# Editing a minibinder against tubulin-specific chaperone A

The target was tubulin-specific chaperone A from a diatom (Bacillariophyta): MPLRNKGTTDPEKQLKIKASACKRLAKEAGYYEKEVKENEGKLAKMKADGRDPYDIKKFEEVLGESYMMVPDSKARLKKALEDLSLFLKNNSNVLDPESESMSEAKSIVATHSENDKETNDVDETKLDDLEEGEDF

The starting design was a 72-residue minibinder: DEIEELFDRLRAAMALIRELSRMVDRLMSSPESGNEAVLDIIEFLNDAITDLFDAYEEVKRELEREMERRQQ

This is the structural model for those sequences.
Amino acid sequence: MPLRNKGTTDPEKQLKIKASACKRLAKEAGYYEKEVKENEGKLAKMKADGRDPYDIKKFEEVLGESYMMVPDSKARLKKALEDLSLFLKNNSNVLDPESESMSEAKSIVATHSENDKETNDVDETKLDDLEEGEDF
Amino acid sequence: DEIEELFDRLRAAMALIRELSRMVDRLMSSPESGNEAVLDIIEFLNDAITDLFDAYEEVKRELEREMERRQQ
């Protein structure tokens, strides 16, 4: 009758993919944040050392790209986490509670719930200050 | 110039990462996202994006070494 069980609607595989997307986006967001901090330090040192202005300009362009990707990757991660959490809630009756995918998915949700609380404790003005204090 | 070429490789890698990420988003949003073959492609692309980030970092480290080499 419906074709959903002919390899098209395996909820365990859907869970695995949603969790994997969250892991990728979390790694991506963390990478951009780390890169921004490292590149800011590197640029400051290059300017203090009087490095070639062309090299400084090229490095600033790389930093600018990474800086712009931080809010984008965080927004996409938030959406992916909401999607994963909703999937777990709506499909718990058809998911194996002991599966590796379930264990991983719960760990991801728990981890980022703690990170969201930590981020929410940070004043929004800090985020505005970062935006205001960045030159290209 | 080695340094300029390395900068170009960094930009190309980031652009590719962005394009693959958008492709994954489109596949996950499509009606075909429940298909086993489509899910396999999504999984492959997610892994490829992760590998591209690792490659990006390796190129960046090489760029930093080359820039230090020129200063000395």
């Amino acid at each position: 009758m419906p074709l959903r069980n002919k390899g098209t609607t395996d909820p365990e595989k859907q869970l695995k993919i949603k969790a994997s997307a969250c892991k990728r986006l979390a790694k991506e967001a963390g990478y951009y944040e780390k890169e921004v901090k490292e590149n800011e330090g590197k640029l400051a040192k290059m300017k203090a050392d009087g490095r070639d202005p062309y090299d400084i300009k090229k490095f600033e362009e790389v930093l600018g790209e990474s800086y712009m990707m931080v809010p984008d990757s965080k927004a996409r991660l938030k959406k992916a986490l909401e999607d994963l959490s909703l999937f777990l809630k709506n499909n718990s009756n058809v998911l194996d509670p002991e599966s590796e995918s379930m264990s991983e998915a719960k760990s991801i949700v728990a981890t980022h719930s703690e990170n969201d609380k930590e981020t929410n404790d940070v004043d929004e003005t800090k985020l505005d200050d970062l935006e205001e204090g960045e030159d290209f | 110039d080695e340094i300029e070429e390395l900068f170009d490789r960094l930009r190309a890698a980031m652009a590719l990462i962005r394009e693959l990420s958008r492709m994954v988003d489109r596949l996950m949003s499509s009606p075909e996202s429940g298909n086993e073959a489509v899910l396999d492609i999504i999984e492959f692309l997610n892994d490829a994006i992760t590998d591209l980030f690792d490659a990006y970092e390796e190129v960046k480290r090489e760029l930093e070494r080359e820039m230090e080499r020129r200063q000395q």

The binder's two helices lay along a mostly helical site. One end carried the target's I17 and basic K13, K16, R24 and R76. The middle offered aromatic Y31 and Y32, and the far end Y54, K58, F59 and V62.

Every structure and binding outcome here was predicted, with nothing measured in a lab. Each mutant was made from the current lead, the best design so far, and compared with it.

## The two ends of the site

The first edit, E4D, shortened a helix 1 glutamate that hydrogen-bonded to target Y54. The mutant ranked about the same and was not kept. Aspartate preserved that bond and added a salt bridge to target K58, to no evident benefit.

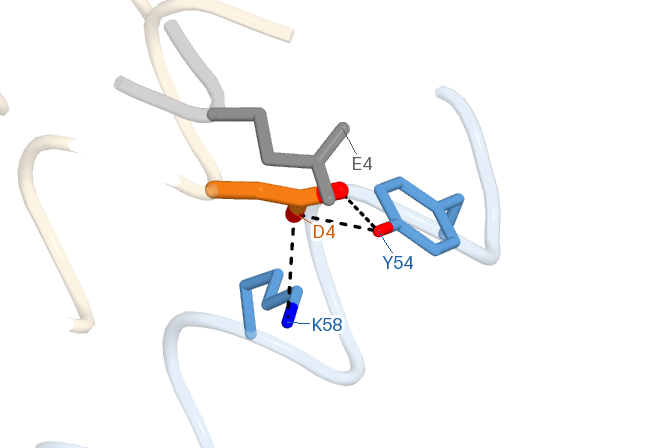
E4D beside target Y54 and K58, with the old side chain gray, the new one orange and target residues blue. The close-ups each come from a single predicted structure, whose polar contacts are dashed; only those that persist from model to model count as bonds in the text.

R22D, M28A and L39M came together. On helix 1, R22 had no steady partner and M28 rested on target A21; on helix 2, L39 lay against target K13, Q14 and I17. This mutant ranked better and became the current lead. In a shifted pose, D22 formed a salt bridge with target R76, A28 made no lasting contact, and M39 kept leucine's neighbors. Placing an acid near R76 plausibly helped, but no edit was tested alone.

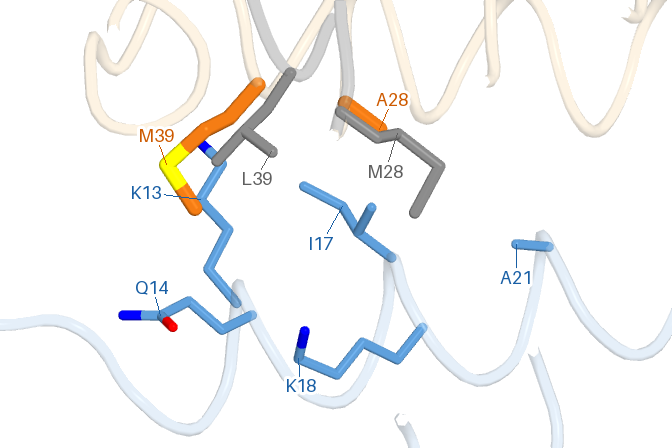
L39M and M28A with target K13, Q14, I17, K18 and A21.

M39I put a branched side chain in place of the methionine against target K13, Q14 and I17. It ranked worse. Isoleucine lost Q14, the pose moved, and binder D40 lost its salt bridge to target K13. Branching next to the backbone may fit this patch poorly.

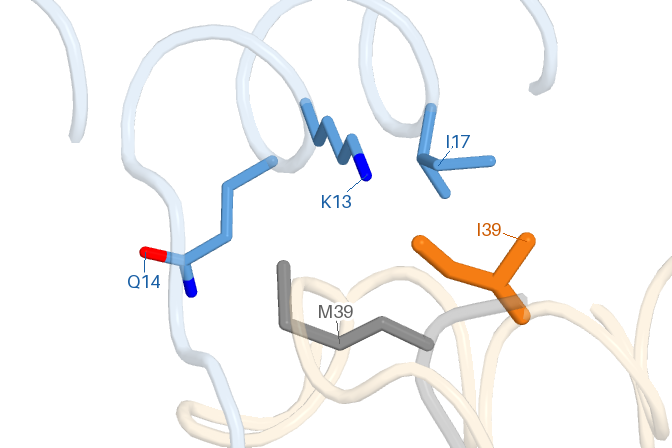
M39I with target K13, Q14 and I17.

## Around the target's R24 and Y31

The next mutant combined D25Y, N46Q and F53Y. On helix 1, D25 had paired with target R24 and R76. On helix 2, N46 had hydrogen-bonded to target S20 and R24, and F53 had covered target K27, E28 and Y31. The combination was inferior by the score. Y25 traded its salt bridges for contact with target L25, Q46 bonded to target R24 and the I17 backbone, and Y53 bonded to target E28 but left Y31. Losing the acid may have mattered, though the edits' effects were mixed together.

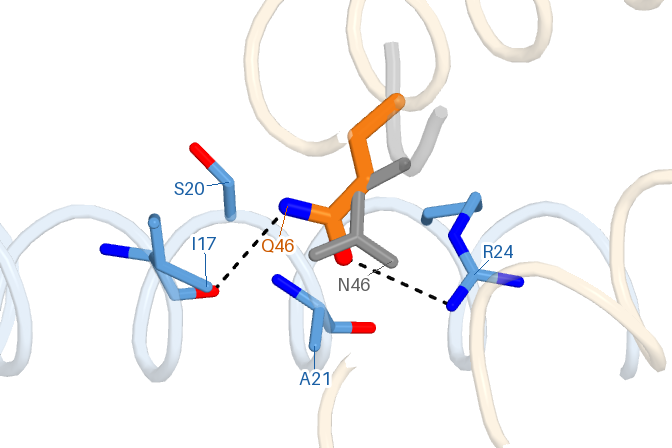
N46Q with target I17, S20, A21 and R24.

R11K, R18N and N46Y changed the same asparagine and two helix 1 arginines: R11, without a steady contact, and R18, against target Y32 and M69. The mutant ranked far worse. K11 and N18 only grazed the target, Y46 met target A21 and R24 without the old hydrogen bonds, and binder D25 lost target R76. Lost packing at 18 or added bulk at 46 could have been responsible.

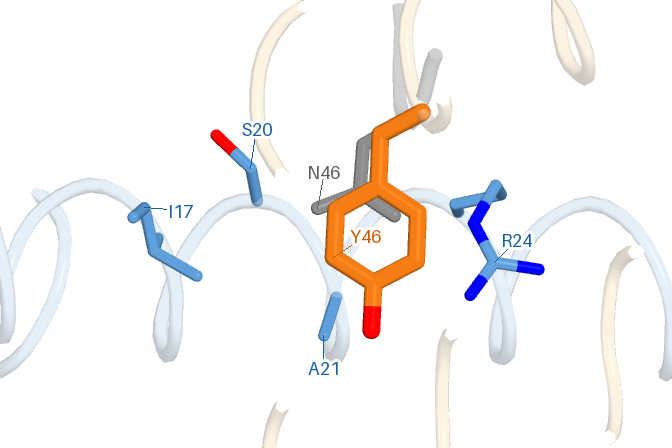
N46Y with target I17, S20, A21 and R24.

F53L removed the ring lying across target K27, E28 and Y31. It ranked worse. Leucine reached E28 and Y31 but not K27, and the binder shifted, suggesting that this surface favored a broad, flat side chain.

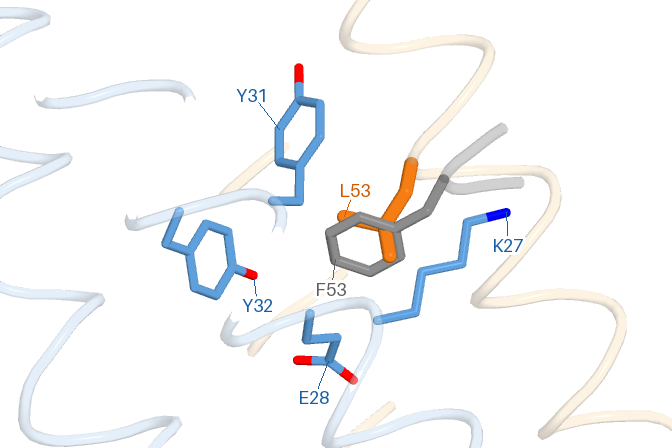
F53L with target K27, E28, Y31 and Y32.

D25E lengthened the acid paired with target R24 and R76 by one carbon. Superior by the score, it became the current lead. E25 kept only the R24 salt bridge, while binder D54 gained packing against target K27. These contacts did not clearly explain the gain.

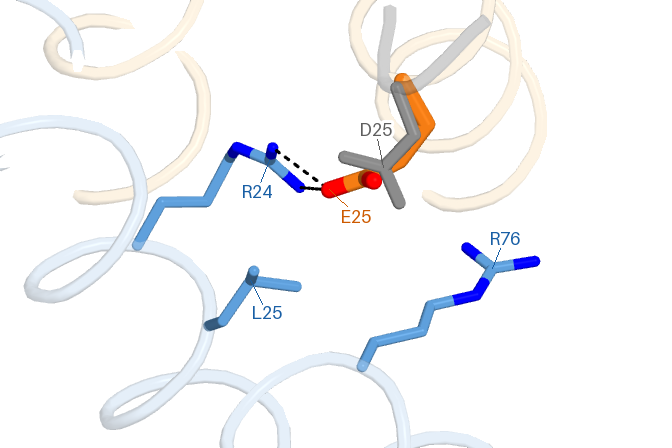
D25E with target R24, L25 and R76.

F53Y, now alone, added a hydroxyl to the ring over target K27, E28 and Y31. The ranking hardly moved, and F53 stayed. Tyrosine kept the same neighbors, consistent with the ring being what mattered.

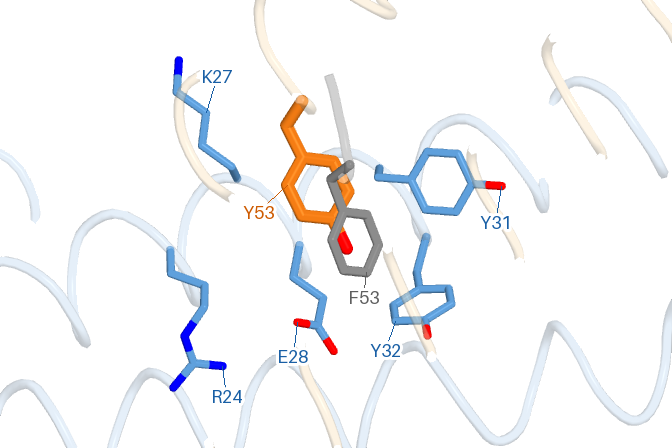
F53Y with target R24, K27, E28, Y31 and Y32.

E25K reversed the charge of the residue paired with target R24. This mutant ranked far worse. Its placement was too uncertain for contacts to be read, but repulsion from target R24 and R76 was a likely cause.

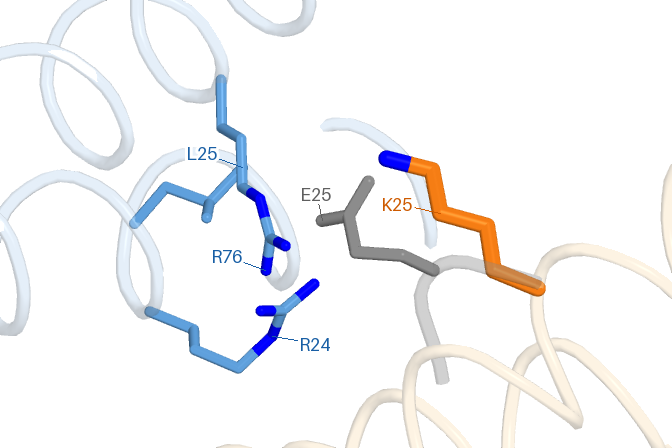
E25K laid onto the earlier design's pose, with target R24, L25 and R76.

## The target helix from K13 to R24

D22S, E25D and M39F altered the acids paired with target R76 and R24 and the methionine against target K13, Q14 and I17. The result was far inferior by the score. In a shifted pose, S22 only brushed R76, D25 still held R24, and F39 retained just I17. Any of the edits could have contributed, since each replaced a residue from an earlier successful mutant.

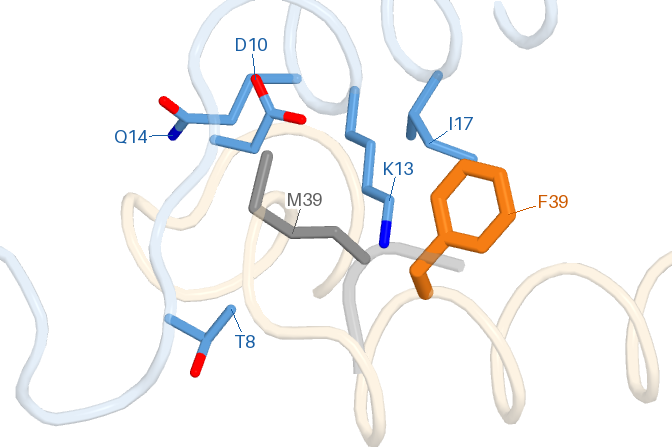
M39F with target T8, D10, K13, Q14 and I17.

M39S put a small polar residue on that same K13, Q14 and I17 patch. It ranked far worse. Serine scarcely reached K13 and I17, and as the binder moved, its E25 lost target R24 and its N46 lost target S20. Methionine's nonpolar length probably helped seat this whole end.

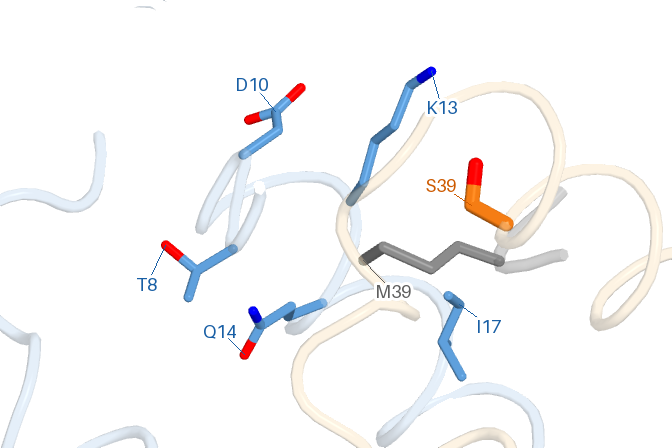
M39S with target T8, D10, K13, Q14 and I17.

N46L exchanged the amide bonded to target S20 and R24 for a similarly sized hydrocarbon. The mutant ranked about level with the current lead and was set aside. Leucine nestled against target S20, A21 and R24 in a shifted pose, so packing may have compensated for the hydrogen bonds.

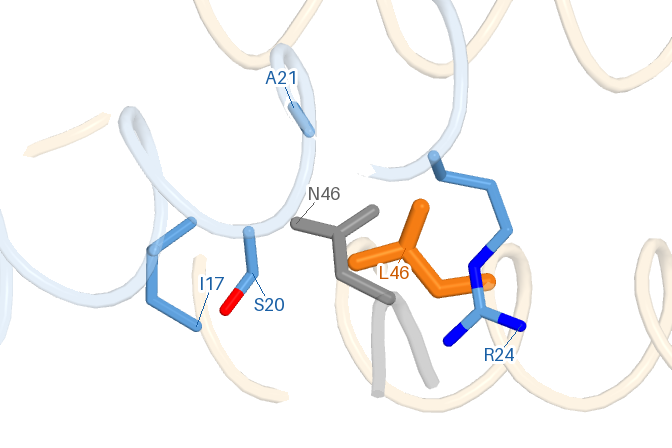
N46L with target I17, S20, A21 and R24.

V24Q replaced a helix 1 valine that leaned on target R24. It ranked better and became the current lead. Glutamine hydrogen-bonded to that arginine, plausibly a better match for its polar tip. The pose also shifted: binder E25 let go of R24, binder F7 gained target V62, and binder M14 moved from target Y31 to E65 and M69.

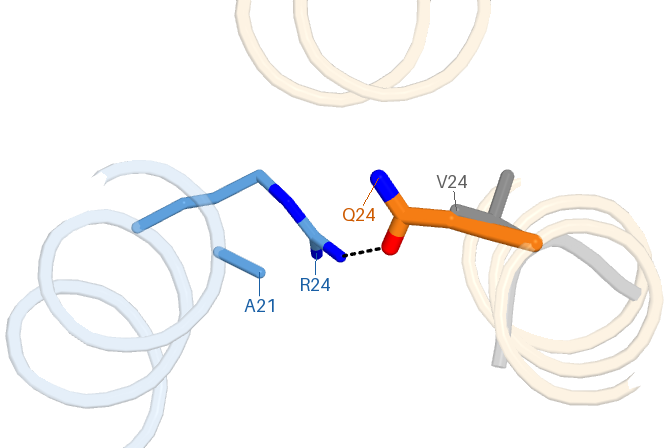
V24Q with target A21 and R24, the old binder laid onto the new pose.

## The outer edges of the interface

F7Y added a hydroxyl to the helix 1 ring resting on target E61, V62 and E65. The score did not clearly separate the two designs, so F7 remained. Tyrosine sat against target K58 and V62, suggesting room for either ring.

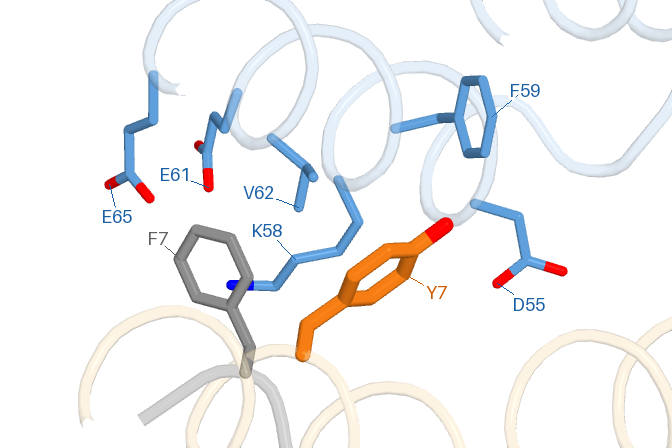
F7Y with target D55, K58, F59, E61, V62 and E65.

D1N neutralized the binder's first side chain, which only brushed target Y54. It ranked about the same and was dropped. N1 found no steady partner, as might be expected at a loose chain end.

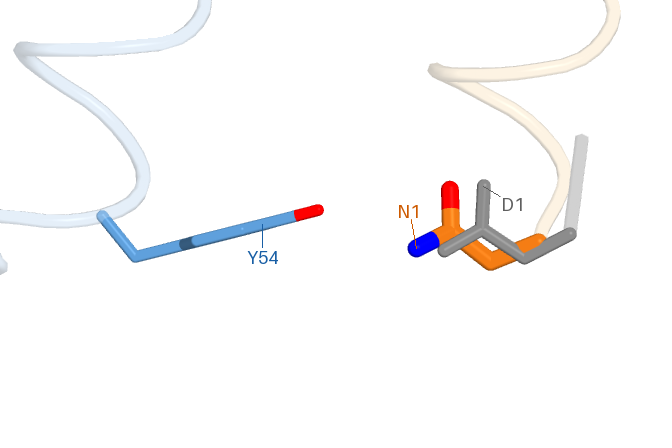
D1N with target Y54.

M39R brought a long, positive side chain to the methionine's place against target K13, Q14 and I17. It was far inferior by the score. Arginine kept Q14 and bonded to the target's T8 backbone, but left K13 and I17. Length alone apparently could not replace nonpolar contact.

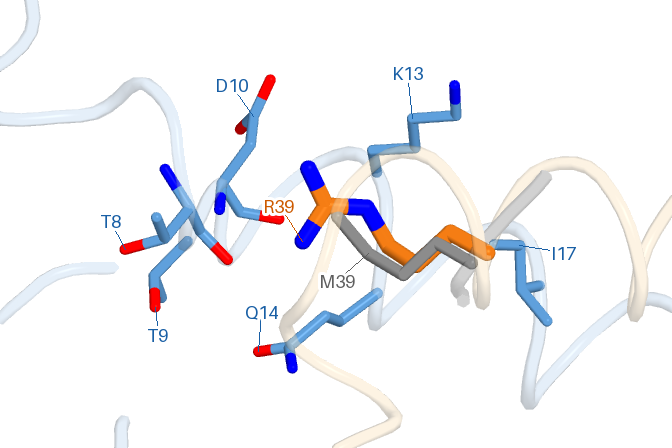
M39R with target T8, T9, D10, K13, Q14 and I17.

D40E, I49A and M67L ran along helix 2, where D40 paired with target K13, I49 touched target R24, and M67 touched target F59. The mutant ranked about the same, leaving the current lead in place. Each new residue kept its partner, and L67 added a backbone hydrogen bond with target R51. Further backbone bonds formed with target G7 and T9, while binder M39 lost K13. The edits may have been individually harmless or may have offset one another.

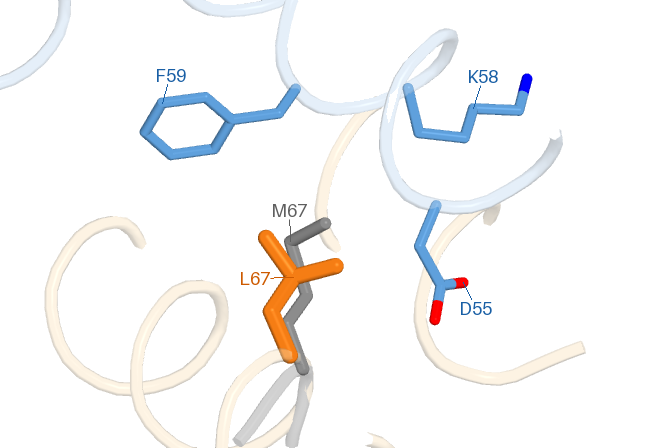
M67L with target D55, K58 and F59.

## What this target wants from a binder

The best design was the V24Q mutant, which also carried R22D, D25E, M28A and L39M: DEIEELFDRLRAAMALIRELSDMQERLASSPESGNEAVMDIIEFLNDAITDLFDAYEEVKRELEREMERRQQ

It ranked far better than the start, and its interface was predicted with confidence.

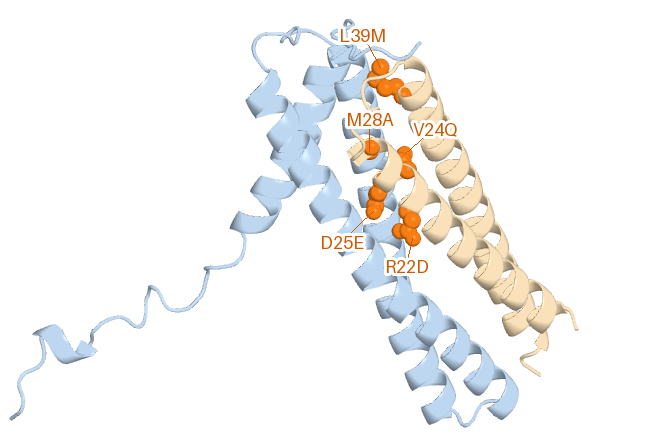
The final complex, with the target pale blue, the binder pale orange and side chains that differ from the start as orange spheres.

On binder helix 1, the predictions favored acids facing the target's basic residues. D22 ended up paired with target R76, and E25, preferred over aspartate, with R76 and K79. Glutamine was favored over valine at binder position 24, where it hydrogen-bonded to target R24.

On helix 2, they favored a flexible, nonpolar methionine at 39, against target K13, Q14 and I17, and an aromatic ring at 53, across target K27, E28 and Y31. Binder position 46 accepted asparagine or leucine, position 7 accepted phenylalanine or tyrosine, and mild edits at 1 and 4 mattered little.

The predictions argued most strongly against lysine at binder position 25 and serine or arginine at 39, and also against isoleucine at 39 and leucine at 53.